User: The target is subunit F of the A1AO H+ ATPase from Thermoplasmatales, possibly just one domain of it, and the binder is a nanobody.

Target sequence: MNNICVIGERELITGFKLIGIGDAFEFKDKNDVLRIFNAKKYKYIFLSQSTERYFNENELNILKSSIDPLVIFVPMPGISEEESVFELAKRILGIDIGD

Starting nanobody: QVQLVESGGGLVQAGGSLRLSCAASGRTSSIYEIGWFRQAPGKERDIVAAIKWANGGTYYADSVKGRFTISRDNAKNTVYLQMNSLKPEDTAVYYCNALVWNRARGTYENSWGQGTQVTVSS

A model of the two together, with the target as the first chain:
């Protein structure tokens, strides 16, 4: 019974897996994201901010305005040394969905 | 700050080839990904191809797969888009874009070039 998935860079999905999110997918194509979104399997989709550029304006508006599933764009630090992906995932999940 | 300068656009006949260049300067170590986008008349700006700065991983939109190739010359901090088998449907303004990590703000920011026109005549 999975309410949550994460889609993004390999580092992002590894961090979410470390805190117990098993439905973690590496981003390869925006159509995979749209298929997951439209399947309505998850209540929350955590999507790397770096993927926004792959969606057209209409698609992005649909993702950003959705309530179910709720799409949360995660600013994954590409080369930041001050915050680990694990700590980022804990902070975001703790704030947005409750611990 | 990252600055991008495009070049290589122009007029070409259908079936022809063109190579676009995007020279990056400034804080290029903060670049995560360079992409080429295009905007045709009456259409939204859409991604065409992208290349990850660190590892060279590439992305292509379905409409250009097998015809376009994105590459990077590490020595010149320059990204190229080789466009082969051009079609009239490829006519657009092509923009280079860098996705740049802003450490102080904790977010990605976009840096855009000014665009270069590509016109493919039948």
């Amino acid at each position: 019974m999975n309410n949550i998935c994460v889609i993004g860079e390999r580092e992002l999905i590894t961090g979410f897996k470390l805190i117990g999110i098993g439905d973690a997918f590496e981003f390869k194509d925006k159509n995979d994201v749209l298929r997951i979104f439209n399947a309505k399997k998850y209540k929350y989709i955590f999507l790397s901010q770096s993927t926004e550029r792959y969606f057209n304006e209409n698609e992005l508006n649909i993702l950003k305005s959705s309530i179910d599933p709720l799409v949360i764009f995660v600013p994954m630090p590409g080369i930041s040394e001050e915050e680990s992906v694990f700590e980022l995932a804990k902070r975001i999940l703790g704030i947005d969905i409750g611990d | 700050q990252v600055q991008l300068v495009e070049s290589g656009g122009g007029l070409v006949q259908a079936g022809g080839s063109l190579r676009l260049s995007c020279a990056a300067s400034g804080r290029t170590s903060s670049i995560y990904e360079i992409g080429w986008f295009r905007q045709a008349p009456g259409k939204e700006r859409d991604i065409v191809a992208a290349i990850k700065w660190a590892n060279g991983g590439t992305y292509y939109a379905d409409s250009v797969k097998g015809r376009f190739t994105i590459s990077r010359d590490n020595a010149k901090n320059t990204v190229y888009l080789q466009m082969n088998s051009l079609k009239p449907e490829d006519t657009a303004v092509y923009y280079c874009n860098a996705l740049v990590w802003n450490r102080a703000r904790g977010t990605y920011e976009n840096s855009w070039g000014q665009g270069t026109q590509v016109t493919v005549s039948s």

Where does the nanobody sit?

Reply: It covers the target's helical residues Q49, S50, R53 and Y54 and the loop around M76. Nanobody E33, in CDR1, forms a salt bridge with target R53, while CDR3 lies along the loop. Numbering is sequential along each chain, with no antibody scheme. Every structure and binding outcome here is computed, and none comes from measurement.

User: What happens with the nanobody mutations S29D, L99V and G106D?

Reply: L99, in CDR3, rests against target S50 and R53. S29 in CDR1 grazes target I79, and G106 in CDR3 grazes target P75. The result is a large predicted loss, with no reliable pose, so the starting design stays. Valine may be too short to reach the helix, though either new negative charge could also be responsible.

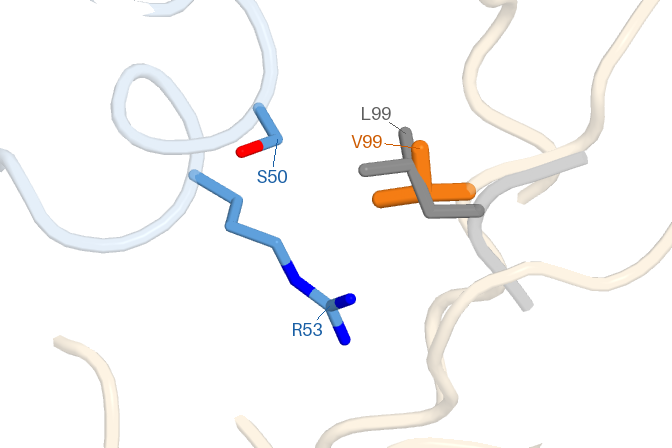
L99V near target S50 and R53, with the old side chain gray, the new one orange and target residues blue. Each close-up shows one of several predicted models, with close polar atoms joined by dashes; the discussion ignores those that don't recur across predictions.

User: What about Y32F with R103Y?

Reply: Y32, in CDR1, hydrogen-bonds to target E9 and touches S50, while R103, in CDR3, makes a salt bridge with target E82. Predicted affinity is lower, and the pair is dropped. F32 lies against target S50 and G78, and Y103 only brushes I79. The polar links seem to be given up for little new packing.

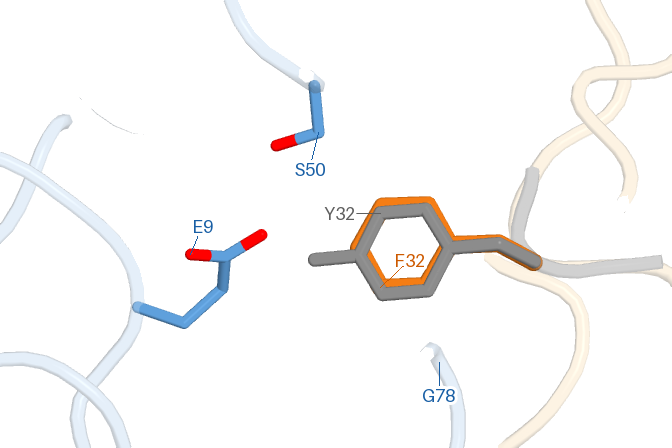
Y32F with target E9, S50 and G78.

User: And A104G?

Reply: A104, in CDR3, has no lasting contact with the target. Predicted affinity is essentially unchanged, so the starting design stays. Glycine makes no lasting contact either, suggesting that the methyl group matters little.

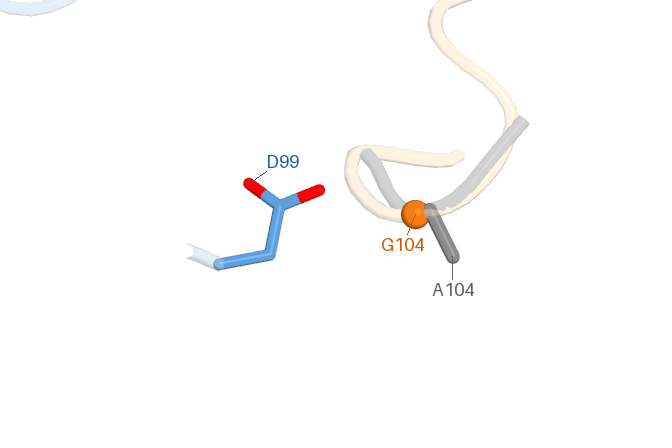
A104G with target D99, the old binder overlaid on the new pose.

User: How do A54V, R103Y and Y108W fare together?

Reply: A54, in CDR2, has no stable target contact, and R103 pairs with target E82. Y108, in CDR3, touches target Q49 and M76 and hydrogen-bonds to Q49 and the backbone of M76 and G78. This is a predicted gain, making the variant the best design so far.

W108 packs against target M76 and I79 and hydrogen-bonds to the P77 backbone. Y103 also meets I79, while V54 still makes no stable contact. Nanobody Y32 leaves target E9 and S50 for M76, and L99 trades R53 for M76. Aromatic rings probably suit the loop's nonpolar side chains, but this variant cannot separate the mutations' effects.

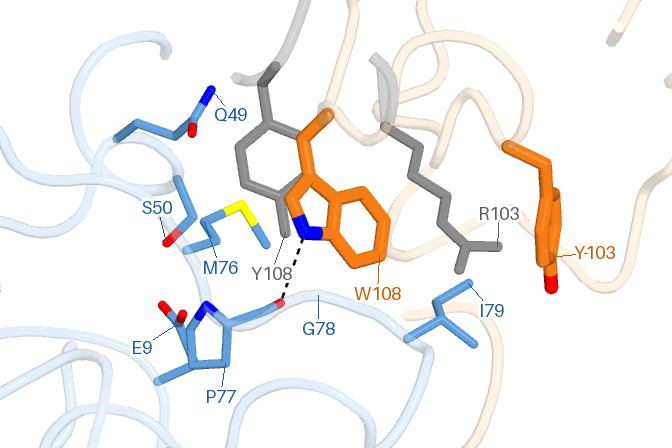
Y108W and R103Y with target E9, Q49, S50 and M76 through I79.

User: From there, what do E33Q, Y59E and L99F do?

Reply: E33 pairs with target R53 and hydrogen-bonds to target Y54. Y59, in CDR2, lies against target D29 and Y54, and L99 against S50 and M76. Predicted affinity is much lower, with no dependable pose, and none of the mutations is kept. Neutralizing the salt bridge or placing an acid beside target D29 could each hurt, but the cause is unresolved.

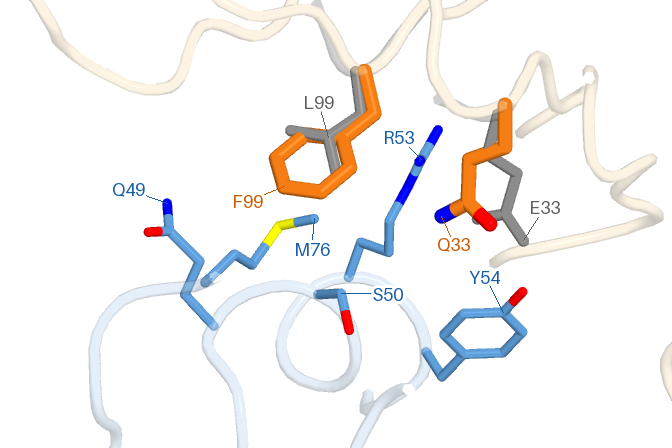
L99F and E33Q overlaid on the earlier pose, with target Q49, S50, R53, Y54 and M76.

User: What about W101M alone?

Reply: W101, in CDR3, packs against target G78 and I79. The mutation brings a large predicted loss and is discarded. No convincing pose remains. Methionine is also hydrophobic, so the broad, rigid ring is probably what matters against this loop.

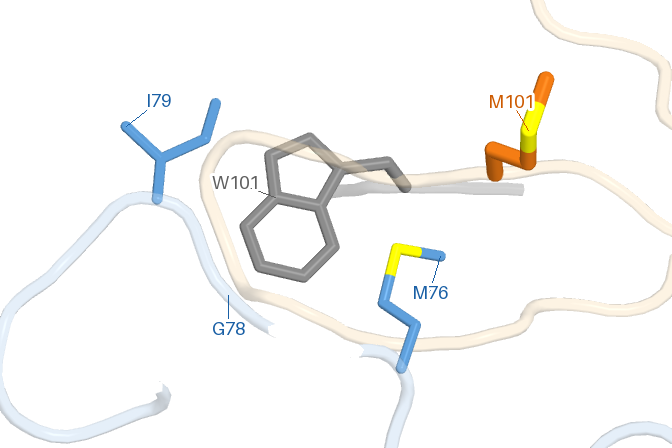
W101M with target M76, G78 and I79.

User: And Y59R with L99F?

Reply: Y59 contacts target D29 and Y54, and L99 contacts target S50 and M76. Predicted affinity drops sharply, leaving the best design so far in place. The pose is too uncertain to read. Arginine might seem a good partner for D29, but may be a poor substitute for the ring against target Y54. Neither mutation is isolated here.

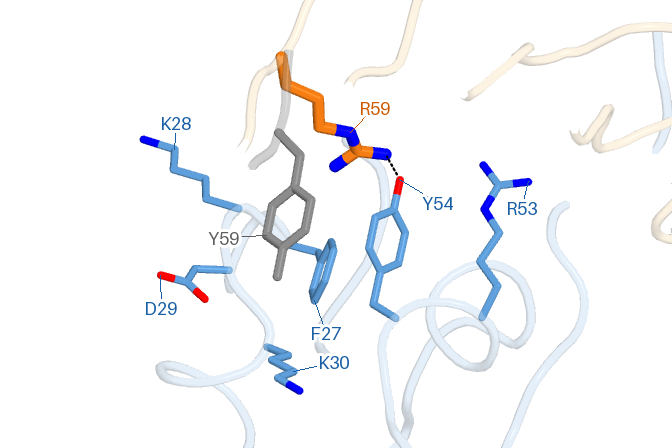
Y59R with target F27 through K30, R53 and Y54.

User: What comes of Y32L, I34V and L99Q?

Reply: Y32 rests on target M76, I34 in CDR1 skims target R53, and L99 touches target S50 and M76. A large predicted loss follows, with no trustworthy pose, so the variant is set aside. Removing a ring and adding a polar amide may spoil the packing around M76.

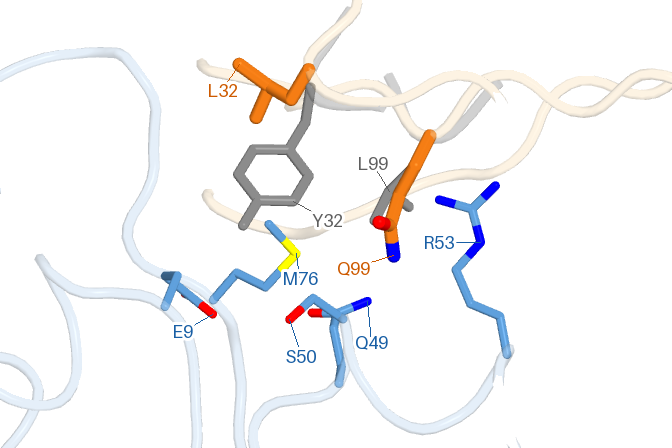
L99Q and Y32L overlaid on the earlier pose, with target E9, Q49, S50, R53 and M76.

User: How about Y32H with G35Y?

Reply: Y32 sits against target M76, and G35, in CDR1, is just within reach of target R53. Predicted affinity is far lower, and neither mutation is kept. The complex has no reliable pose. Histidine may be too polar for M76, or tyrosine too bulky for the space glycine leaves.

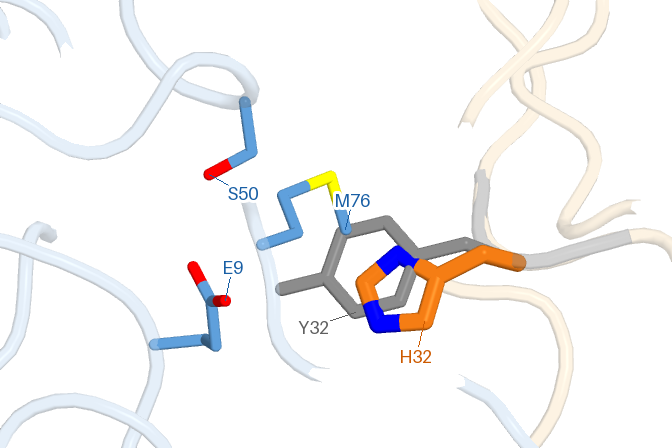
Y32H overlaid on the earlier pose, with target E9, S50 and M76.

User: What does W108Y, a return to tyrosine, do?

Reply: W108 covers target M76 and I79 and hydrogen-bonds to the P77 backbone. The reversal is a predicted loss, so tryptophan stays. Y108 recovers its original contacts, including the hydrogen bonds, but lacks the one with target I79. Nanobody Y32 and L99 also leave target M76. This single mutation suggests that the larger ring helps its neighbors pack as well.

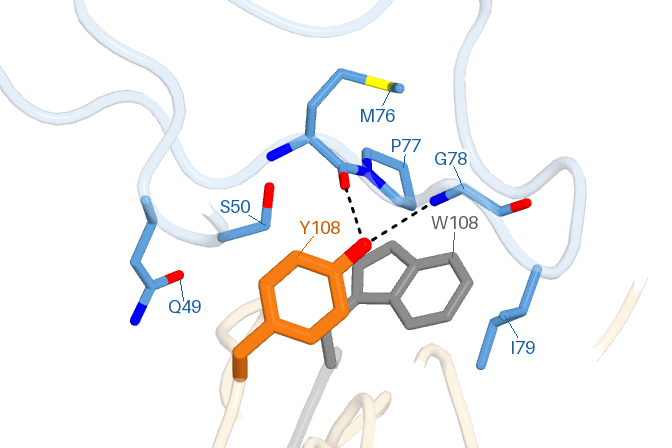
W108Y with target Q49, S50 and M76 through I79.

User: What about I34V with L99F?

Reply: I34 only skims target R53, while L99 lies on target S50 and M76. Predicted affinity is higher, and this becomes the best design so far. F99 spans target Q49, S50, R53 and M76, whereas V34 still just skims R53. Nanobody D46 and N110 gain hydrogen bonds to target N56 and R53, respectively.

The ring plausibly fills the space between helix and loop. The earlier predicted losses with L99F may therefore stem from its companions, both times including a Y59 mutation, or F99 may need V34.

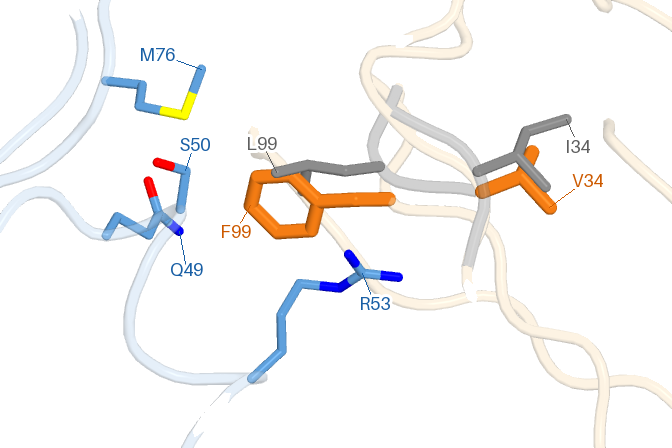
L99F and I34V with target Q49, S50, R53 and M76.

User: On that design, what do Y59T, N97L and W101R do?

Reply: Y59 touches target D29 and Y54, N97 in CDR3 hydrogen-bonds to target R53, and W101 lies on target G78 and I79. They produce a large predicted loss and are dropped. No credible pose emerges. The variant removes aromatic surfaces and a partner for R53, and any of these could matter.

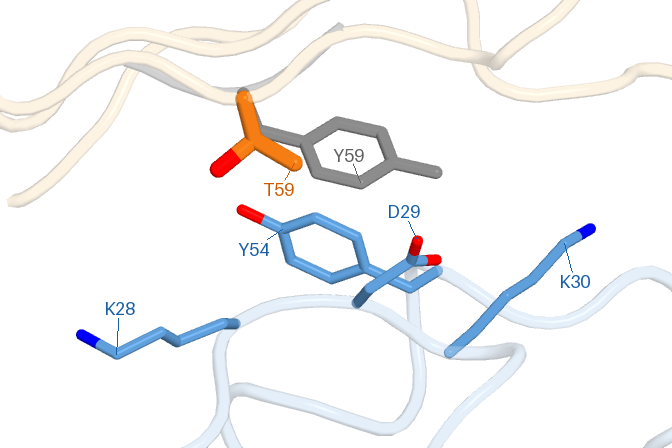
Y59T overlaid on the earlier pose, with target K28, D29, K30 and Y54.

User: And Y32F by itself?

Reply: Y32 now packs against target M76. Removing its hydroxyl gives a predicted gain, and the variant takes over as the best design so far. F32 keeps M76 and reaches target A89 and L93. In CDR2, nanobody K52 meets target L93 and V54 meets F86 and A89, while framework E44 stops packing against target E57.

A purely nonpolar ring probably suits this hydrophobic helix surface. When Y32F accompanied a predicted loss earlier, the hydroxyl still had target E9 as a partner, and R103 changed too.

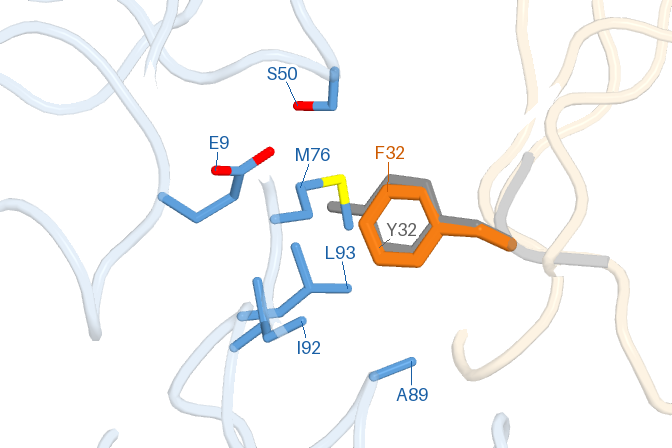
Y32F with target E9, S50, M76, A89, I92 and L93, the old binder overlaid on the new pose.

User: What happens with S29M and A98L?

Reply: S29 grazes target V85, and A98, in CDR3, grazes target R53. Predicted affinity falls steeply, so both stay as they are. There is no dependable pose, and such faint contacts do not explain the result. The larger side chains might disturb the nanobody's own loops.

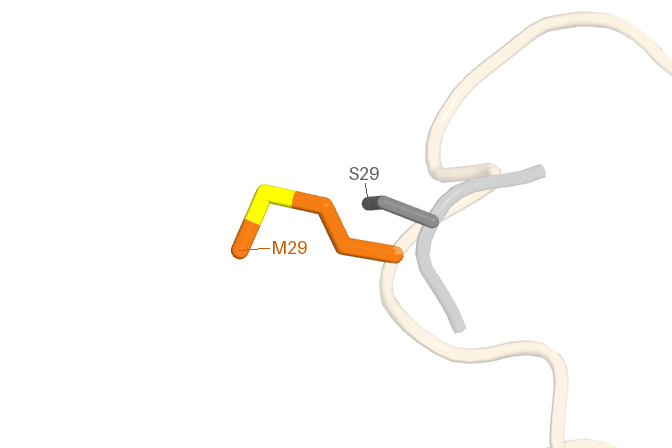
S29M, with no target residue close enough to be drawn.

User: How do W101N and A104R fare?

Reply: W101 packs against target G78 and I79 and now hydrogen-bonds to the I79 backbone, while A104 has no lasting contact. The predicted loss is large, and the pair is discarded. Neither new residue holds a target contact, and nanobody F32, K52 and V54 lose target A89, L93 and F86, respectively. Losing the tryptophan is the likelier cause, given W101M, though arginine could contribute.

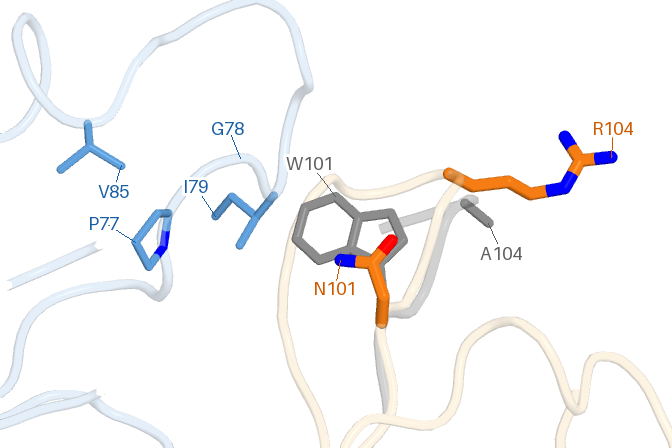
W101N and A104R with target P77, G78, I79 and V85.

User: What about N55H, W101I and Y103V?

Reply: N55, in CDR2, touches target I95, and W101 holds target G78 and I79. Y103 lies along target I79, S80, E81 and V85 and hydrogen-bonds to the E83 backbone. Predicted affinity is much lower, with no reliable pose, so nothing is carried forward. Small branched side chains probably cannot replace the rings' surface or hydrogen bonds, although N55H may also contribute.

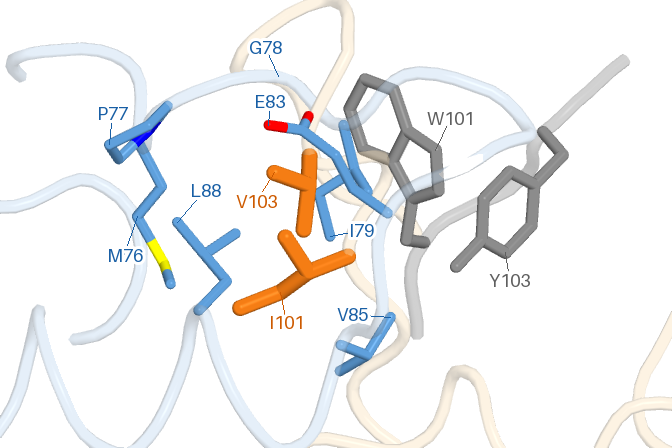
Y103V and W101I overlaid on the earlier pose, with target M76 through I79, E83, V85 and L88.

User: Which design is best overall?

Reply: It is the one carrying Y32F, I34V, A54V, L99F, R103Y and Y108W. Its predicted affinity is much higher than the starting design's, and its interface is modelled with confidence.

Final nanobody: QVQLVESGGGLVQAGGSLRLSCAASGRTSSIFEVGWFRQAPGKERDIVAAIKWVNGGTYYADSVKGRFTISRDNAKNTVYLQMNSLKPEDTAVYYCNAFVWNYARGTWENSWGQGTQVTVSS

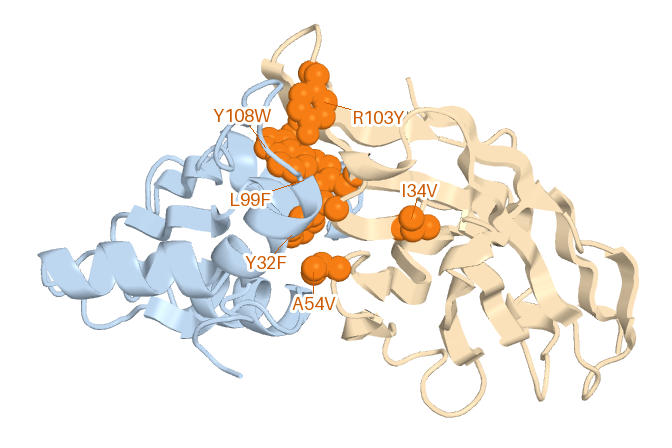
The final complex, with the target pale blue, the binder pale orange and side chains that differ from the start as orange spheres.

User: What does this target want from a binder?

Reply: The predictions favor aromatic side chains around target M76 and I79. Single mutations support nanobody W101 and W108, which combine broad packing with hydrogen bonds to the loop's backbone, and F32, whose nonpolar ring reaches target A89 and L93. Nanobody F99 bridges helix and loop, Y103 follows the loop, and V54 adds hydrophobic contact around target F86, though none of these is tested alone.

On the polar side, the favored design surrounds target R53 with nanobody E33, N97 and N110, and keeps nanobody Y59 against target Y54.

The predictions most clearly disfavor replacing nanobody W101 or returning W108 to tyrosine. Less certainly, since the evidence comes from combinations, they argue against replacing Y59, removing the partners of target R53, putting a small or polar residue at nanobody position 99, and adding bulk at nanobody positions 29, 35 and 98.